Side chain swaps in a minibinder against an acyl-CoA transferase

The target is an acyl-CoA transferase from Rhodospirillales.

Target sequence: MADSPREAALKALFSALQGVPGPTVKRNEREDAKIPSGGLISLRDGDPGDPEVLLSPLQYAYTHRAELVVQVQASASASRDSALDTILRAIGAKLSADPTLGGVVDWATPGAPEIEDEAVEGAAGVKAAMVPVFLEYVSPTPLG

Starting minibinder sequence: PSIEELKELSRLLKLEFRSLLRQFKRAESAEEMERILKEFKIVYEAFKKVSAALQEDDFEVNKFEAMIDRMEEQLEKAKAQ

The two are predicted to dock like this:
Amino acid sequence: MADSPREAALKALFSALQGVPGPTVKRNEREDAKIPSGGLISLRDGDPGDPEVLLSPLQYAYTHRAELVVQVQASASASRDSALDTILRAIGAKLSADPTLGGVVDWATPGAPEIEDEAVEGAAGVKAAMVPVFLEYVSPTPLG
Amino acid sequence: PSIEELKELSRLLKLEFRSLLRQFKRAESAEEMERILKEFKIVYEAFKKVSAALQEDDFEVNKFEAMIDRMEEQLEKAKAQ
């Protein structure tokens, strides 16, 4: 029982992110109470968007916007800045090195991060960013 | 051509890129890969002209250029087999 192209793309992205040193990587999990010391990357499935149609044969070409929520926690602001930047650069390097995610997708492109610093509750500050990742794949039907 | 016609052409060229990339991934020989890559490059040159006429930034042009570079690497590997 094979995964749909959509699920395969998301699984391939999830698997690639496991290679990023430091952070814990989770997919679509409910809100965690604690950010791990190395940081946290949360992959959200996001939105396949509207497809373009390919013919001969009929296929649906998606540019699927997945989302990575990256969170780091440290008491010093400079430490949060550096930790987040290190993870963002590592994500970029991982995708740049293997833009087809082992051939599972046609192409994967990270977008610019949307950085926020106000996710702070309690003692130590949290810095977060959302990174869109555009996964290009085709599917024989909209549901796979 | 009008702005609307250029936008439609841009969309069609992007679809052609998607089709050619899939053909390249499914190619069964280096000769087939090479033919498809040549066609991809022709589409790329047309896309650059349309993108310039629409005064778009270089984001997608650079992406397709990177695709060409990777396809060339894969073709060289296939020739070495």

Every structure here is a computed prediction, and every effect is judged from the modelled interface rather than measured.

What happens when the binder's Arg18 is swapped to Met? Predicted affinity increases, and this mutant becomes the reference, the design that further swaps build on and are compared with. From helix 1, arginine forms a salt bridge with the target's Glu136 and hydrogen bonds to Thr63 and the backbone of Tyr62 and Tyr137. Methionine simply rests against Asp106 and Glu136. Elsewhere, binder Phe59 gains target Phe134, while binder Leu21 and Arg70 lose their links to Asp106 and Asp98, respectively. Arginine's polar bonds may not repay the cost of partly burying its charge.

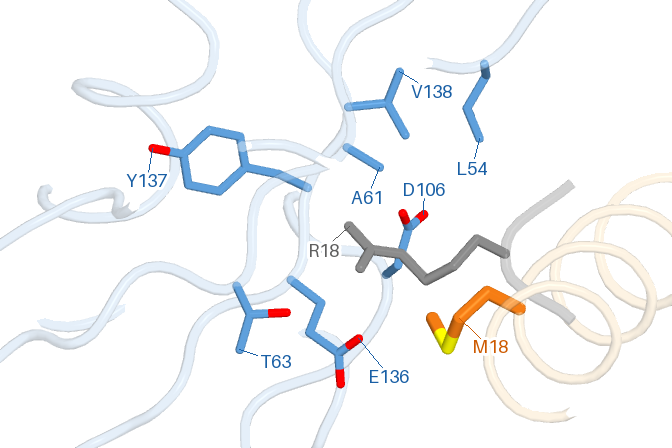
Arg18 to Met, with the old side chain in gray, the new one in orange and target residues including Thr63, Asp106 and Glu136 in blue. Each close-up shows one of several predicted models, with close polar atoms joined by dashes; some don't hold up in repeat predictions, and the text doesn't count them.

How does Met67 to Leu fare on the binder's helix 3? Predicted affinity decreases sharply. Met67 lies against the target's Trp107, whereas the mutant cannot be placed on the target with confidence. Both side chains are hydrophobic, so shape is the likely issue: a slender methionine can mold itself to an indole ring in ways a branched leucine may not.

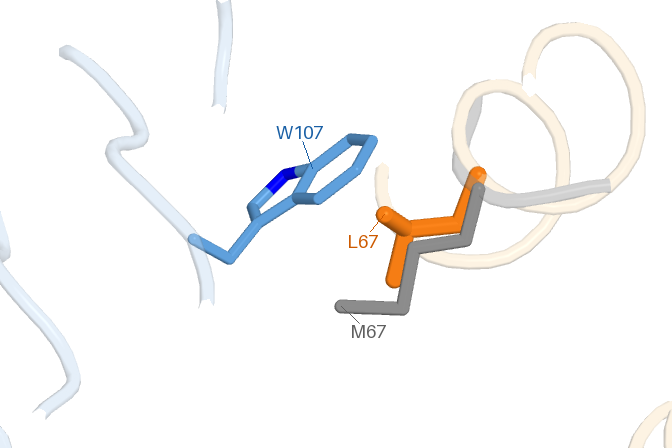
Met67 to Leu beside target Trp107, overlaid on the reference pose.

What about Leu15 to Ser on helix 1? The result is a large decrease in predicted affinity. Binder Leu15 sits against Glu52 on a target strand, and with serine no reliable binding arrangement emerges. Even a glutamate has a nonpolar stem, which a small polar serine probably cannot cover.

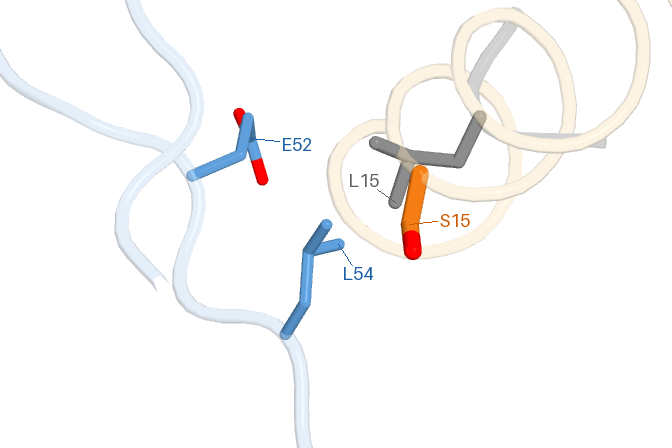
Leu15 to Ser, with target Glu52 and Leu54.

What does Lys63 to Trp do? It decreases predicted affinity steeply. On the binder's helix 3, Lys63 lies along the target's Trp107 and Thr109 and ends in a salt bridge to Glu136. The mutant's placement is too uncertain to read contacts from, but tryptophan cannot supply that charge and may also be too bulky.

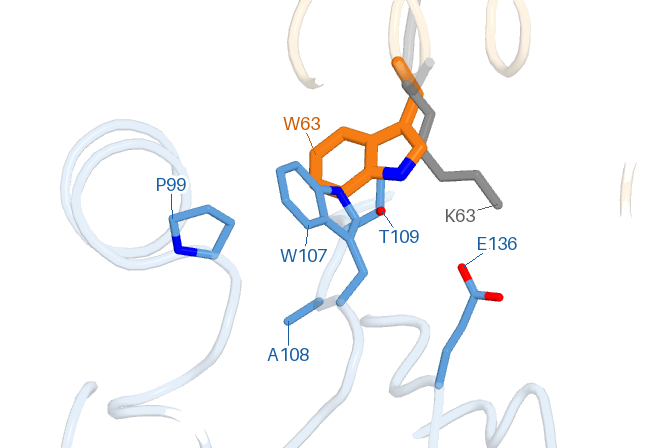
Lys63 to Trp on the reference pose, near target Trp107, Thr109 and Glu136.

How does the binder respond to Phe59 to Leu? Its predicted affinity decreases greatly. Phe59, also on helix 3, presses against the target's strand residues Thr109 and Phe134, and the leucine mutant has no dependable docked position. Leucine keeps the hydrophobic character, which suggests that the size or flat face of the ring matters.

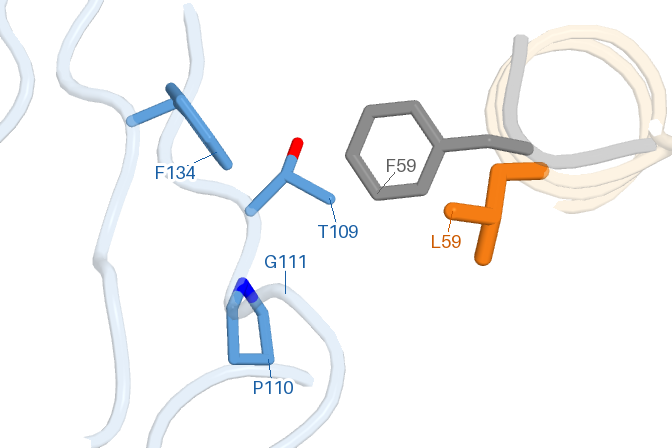
Phe59 to Leu, superimposed on the reference pose by target Thr109 and Phe134.

And Phe59 to His? Predicted affinity again decreases by a wide margin. Histidine offers the target's Thr109 and Phe134 a flat ring, yet no trustworthy complex is predicted. Its ring is smaller and more polar than phenylalanine's, so aromatic character alone appears insufficient.

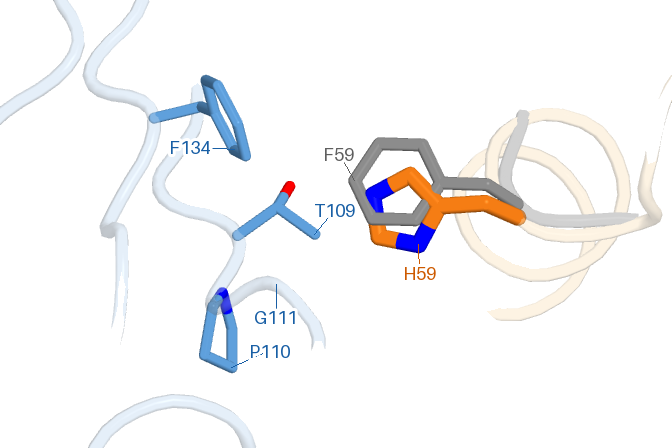
Phe59 to His on the reference pose, with target Thr109, Pro110, Gly111 and Phe134.

What comes of pairing Lys25 to Leu with Glu65 to Gln? Predicted affinity increases, and both swaps enter the reference. On helix 1, binder position 25 trades a salt bridge with the target's Asp106 for nonpolar contact with Thr100 in a loop. Position 65 on helix 3 has no lasting contact with the target in either form. Binder Leu21 also reaches target Trp107, and binder Arg70 gains a hydrogen bond to the backbone of Ala97. Because the swaps arrive together, neither can claim the gain alone.

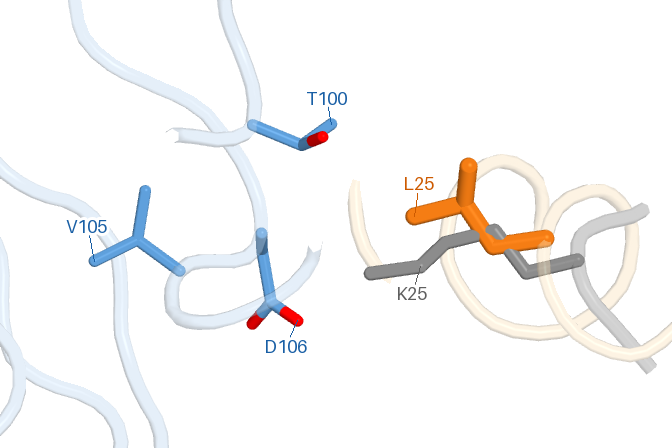
Lys25 to Leu, with target Thr100, Val105 and Asp106.

What is the effect of Arg70 to Glu on helix 3? A steep decrease in predicted affinity follows. Binder Arg70 leans on the target's Pro99 and Trp107 while bonding to the Ala97 backbone, but the glutamate mutant finds no convincing position. A shorter, negative side chain would cover less of those rings and might be repelled by the target's nearby Asp98.

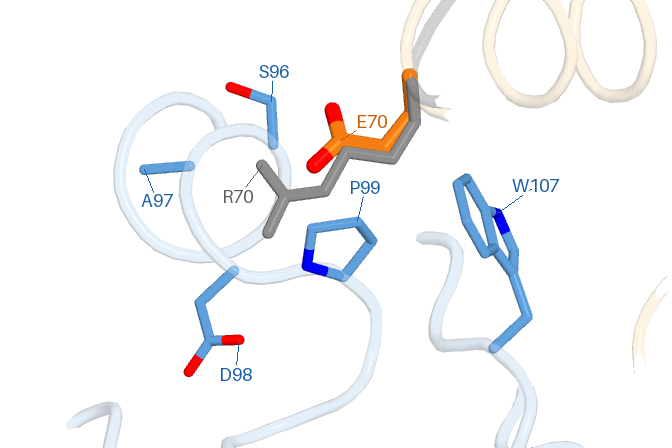
Arg70 to Glu, laid over the reference pose near target Ala97, Asp98, Pro99 and Trp107.

How about Arg70 to Trp? Predicted affinity increases, making this mutant the reference. Tryptophan gives up the hydrogen bond to target Ala97 but keeps Pro99 and Trp107 and adds Thr100, which binder Leu25 stops touching in this model. Proline and tryptophan rings are good partners for an aromatic face, and that broad contact plausibly outweighs the lost bond.

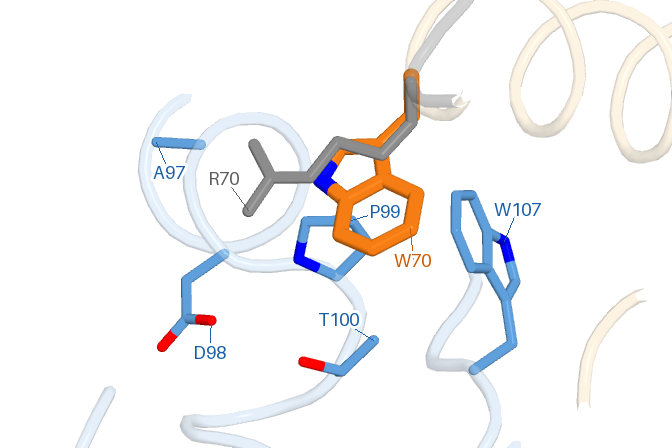
Arg70 to Trp among target Pro99, Thr100 and Trp107.

Where does Met18 to His leave the binder? Predicted affinity decreases substantially. Like methionine, histidine rests on the target's Glu136, and it even adds a hydrogen bond there. Binder Leu15 shifts from target Glu52 to Leu54, and binder Lys63 moves its packing from Thr109 to Glu136. These contacts do not explain so large a loss, though both arginine and histidine trail methionine, hinting that this spot prefers a nonpolar side chain.

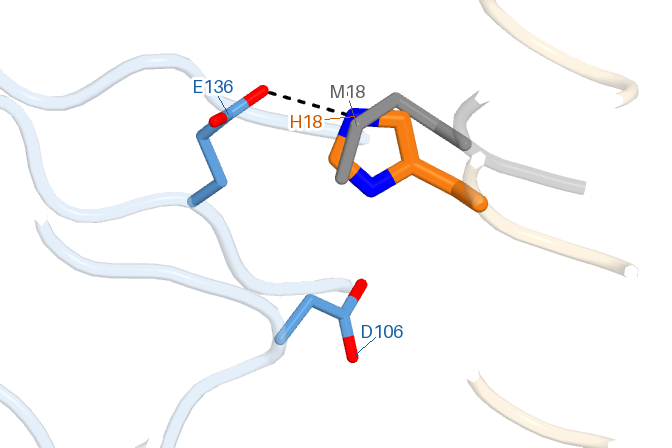
Met18 to His, with target Asp106 and Glu136.

What does Lys38 to Asn bring? Predicted affinity is essentially unchanged, so the reference keeps lysine. This position lies on the binder's helix 2, and neither side chain engages the target steadily, which fits the indifference to length and charge.

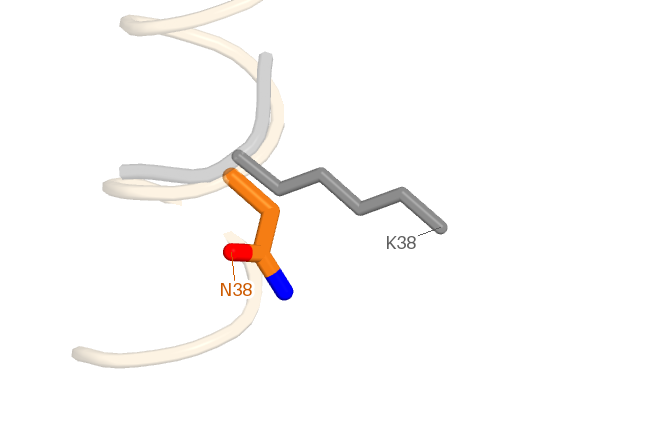
Lys38 to Asn, with no target residue near enough to draw.

How does Phe17 to Met play out on helix 1? It increases predicted affinity and is carried into the reference. Neither residue holds a steady contact with the target, so the interface contacts offer no explanation. Methionine might alter how the binder's own helices settle together, but that is conjecture.

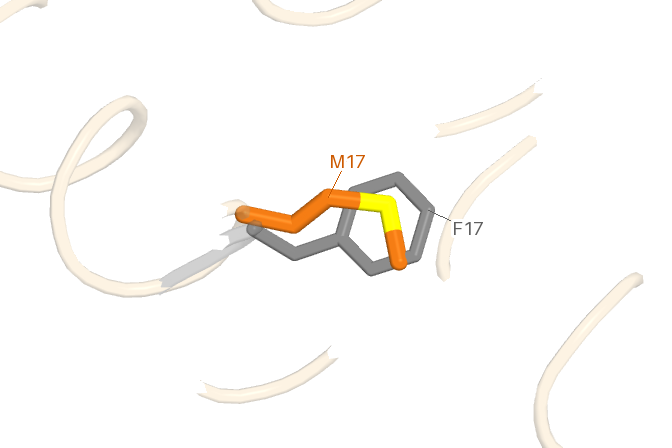
Phe17 to Met, with no target residue within drawing range.

What follows from Lys63 to His? Predicted affinity decreases sharply. Histidine still touches the target's Thr109 but loses Trp107 and the salt bridge to Glu136. The losses spread, as binder Phe59 comes off Thr109 and Phe134 and binder Arg11 stops packing against Glu52. With both ring replacements faring poorly, lysine's combination of reach, flexibility and positive charge looks important.

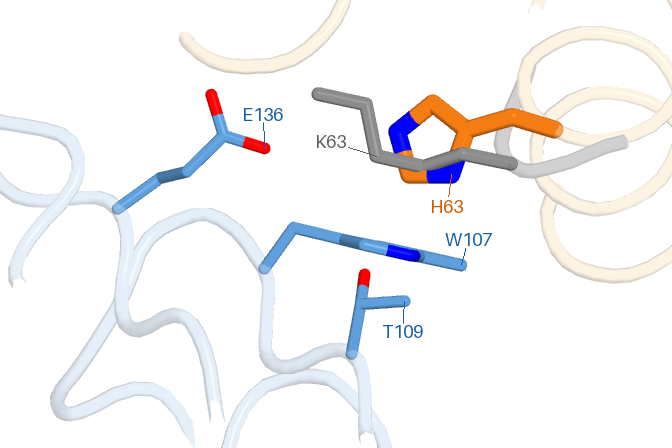
Lys63 to His, with target Trp107, Thr109 and Glu136.

How does Phe59 to Tyr compare with the reference? Predicted affinity decreases. Where phenylalanine sits firmly on the target's Thr109 and Phe134, tyrosine only grazes those two and Pro110. The added hydroxyl may keep the ring from seating fully. The loss is milder than those seen with leucine and histidine, consistent with a preference for a six-membered, nonpolar ring.

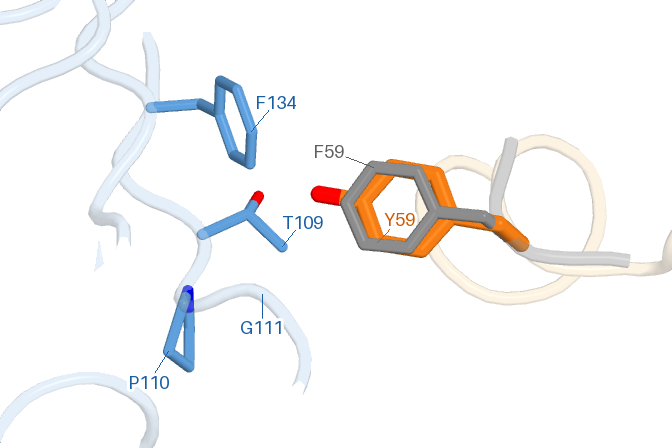
Phe59 to Tyr beside target Thr109, Pro110 and Phe134.

What happens with Trp70 to Phe? Predicted affinity holds about level, and tryptophan stays in the reference. Phenylalanine meets the same target residues, Pro99, Thr100 and Trp107. This patch seems to need an aromatic face, with little to gain from tryptophan's extra ring.

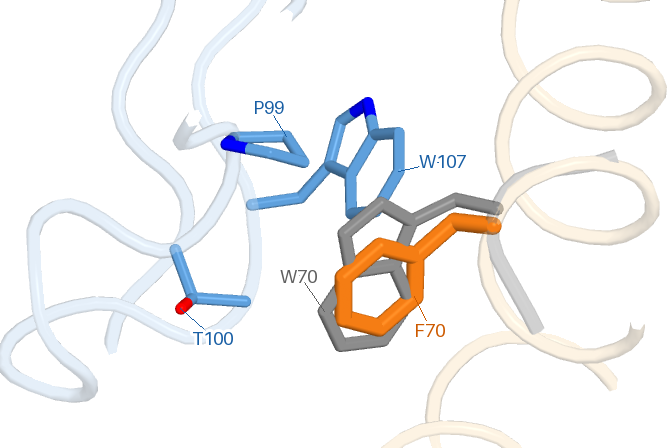
Trp70 to Phe, with target Pro99, Thr100 and Trp107.

What about Arg22 to Val on the binder's helix 1? This swap decreases predicted affinity. Arginine stretches across the target's Val138 and Asp106 and forms a salt bridge with the latter, while valine merely brushes Asp106. It probably lacks both the length and the charge to engage this acidic site.

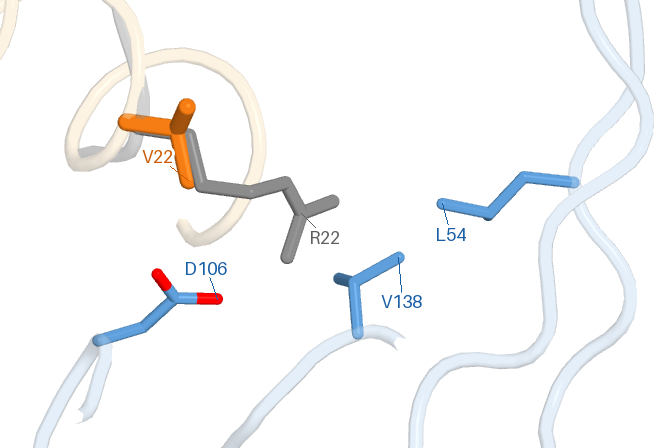
Arg22 to Val, with target Leu54, Asp106 and Val138.

What does Leu25 to Lys, a return to the starting residue, do? Predicted affinity stays about the same, and the reference retains leucine. Both side chains lie against the target's Thr100 and Asp106, and lysine adds hydrogen bonds to the backbone of Val105 and Asp106 for no evident net benefit. That is further reason not to credit leucine alone for the earlier paired gain, although the surrounding design has changed since then.

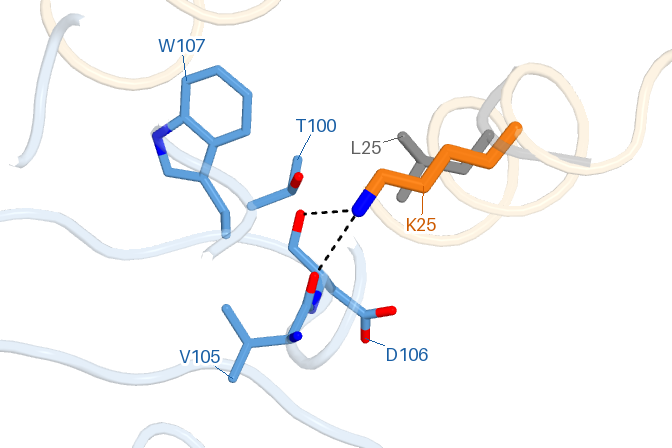
Leu25 to Lys near target Thr100, Val105 and Asp106.

The best design of the series carries Phe17 to Met, Arg18 to Met, Lys25 to Leu, Glu65 to Gln and Arg70 to Trp. Its interface is modelled with confidence, and its predicted affinity is far higher than that of the start.

Final sequence: PSIEELKELSRLLKLEMMSLLRQFLRAESAEEMERILKEFKIVYEAFKKVSAALQEDDFEVNKFQAMIDWMEEQLEKAKAQ

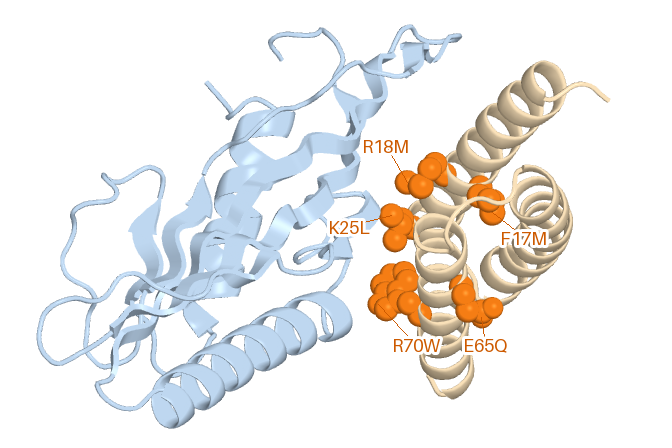
The whole final complex, with the target in pale blue, the binder in pale orange and the side chains that differ from the start as orange spheres.

For this target, the predictions favor a binder whose helices 1 and 3 cover the strands around Trp107 and the neighboring loop with well-fitted nonpolar side chains. On helix 3, that means phenylalanine at 59 against the target's Thr109 and Phe134, methionine at 67 against Trp107, and tryptophan or phenylalanine at 70 over Pro99, Thr100 and Trp107. On helix 1, it means leucine at 15 against Glu52 and methionine at 18 against Glu136. Long, positive side chains complete the interface, with binder Lys63 pairing with target Glu136 and binder Arg22 with target Asp106. The binder's Arg11 and Leu21 also meet Glu52 and Trp107, respectively, though no mutant tests them. Position 25 accepts leucine or lysine, position 38 accepts lysine or asparagine, and methionine is preferred to phenylalanine at 17 for reasons the contacts do not reveal.

The predictions disfavor short side chains such as serine at binder position 15 or valine at 22, arginine or histidine at 18, rings in place of Lys63, leucine at 67, glutamate at 70, and even close relatives of phenylalanine at 59. Across these mutants, predicted affinity seems to depend more on side chain shape and well-placed positive charge than on extra hydrogen bonds.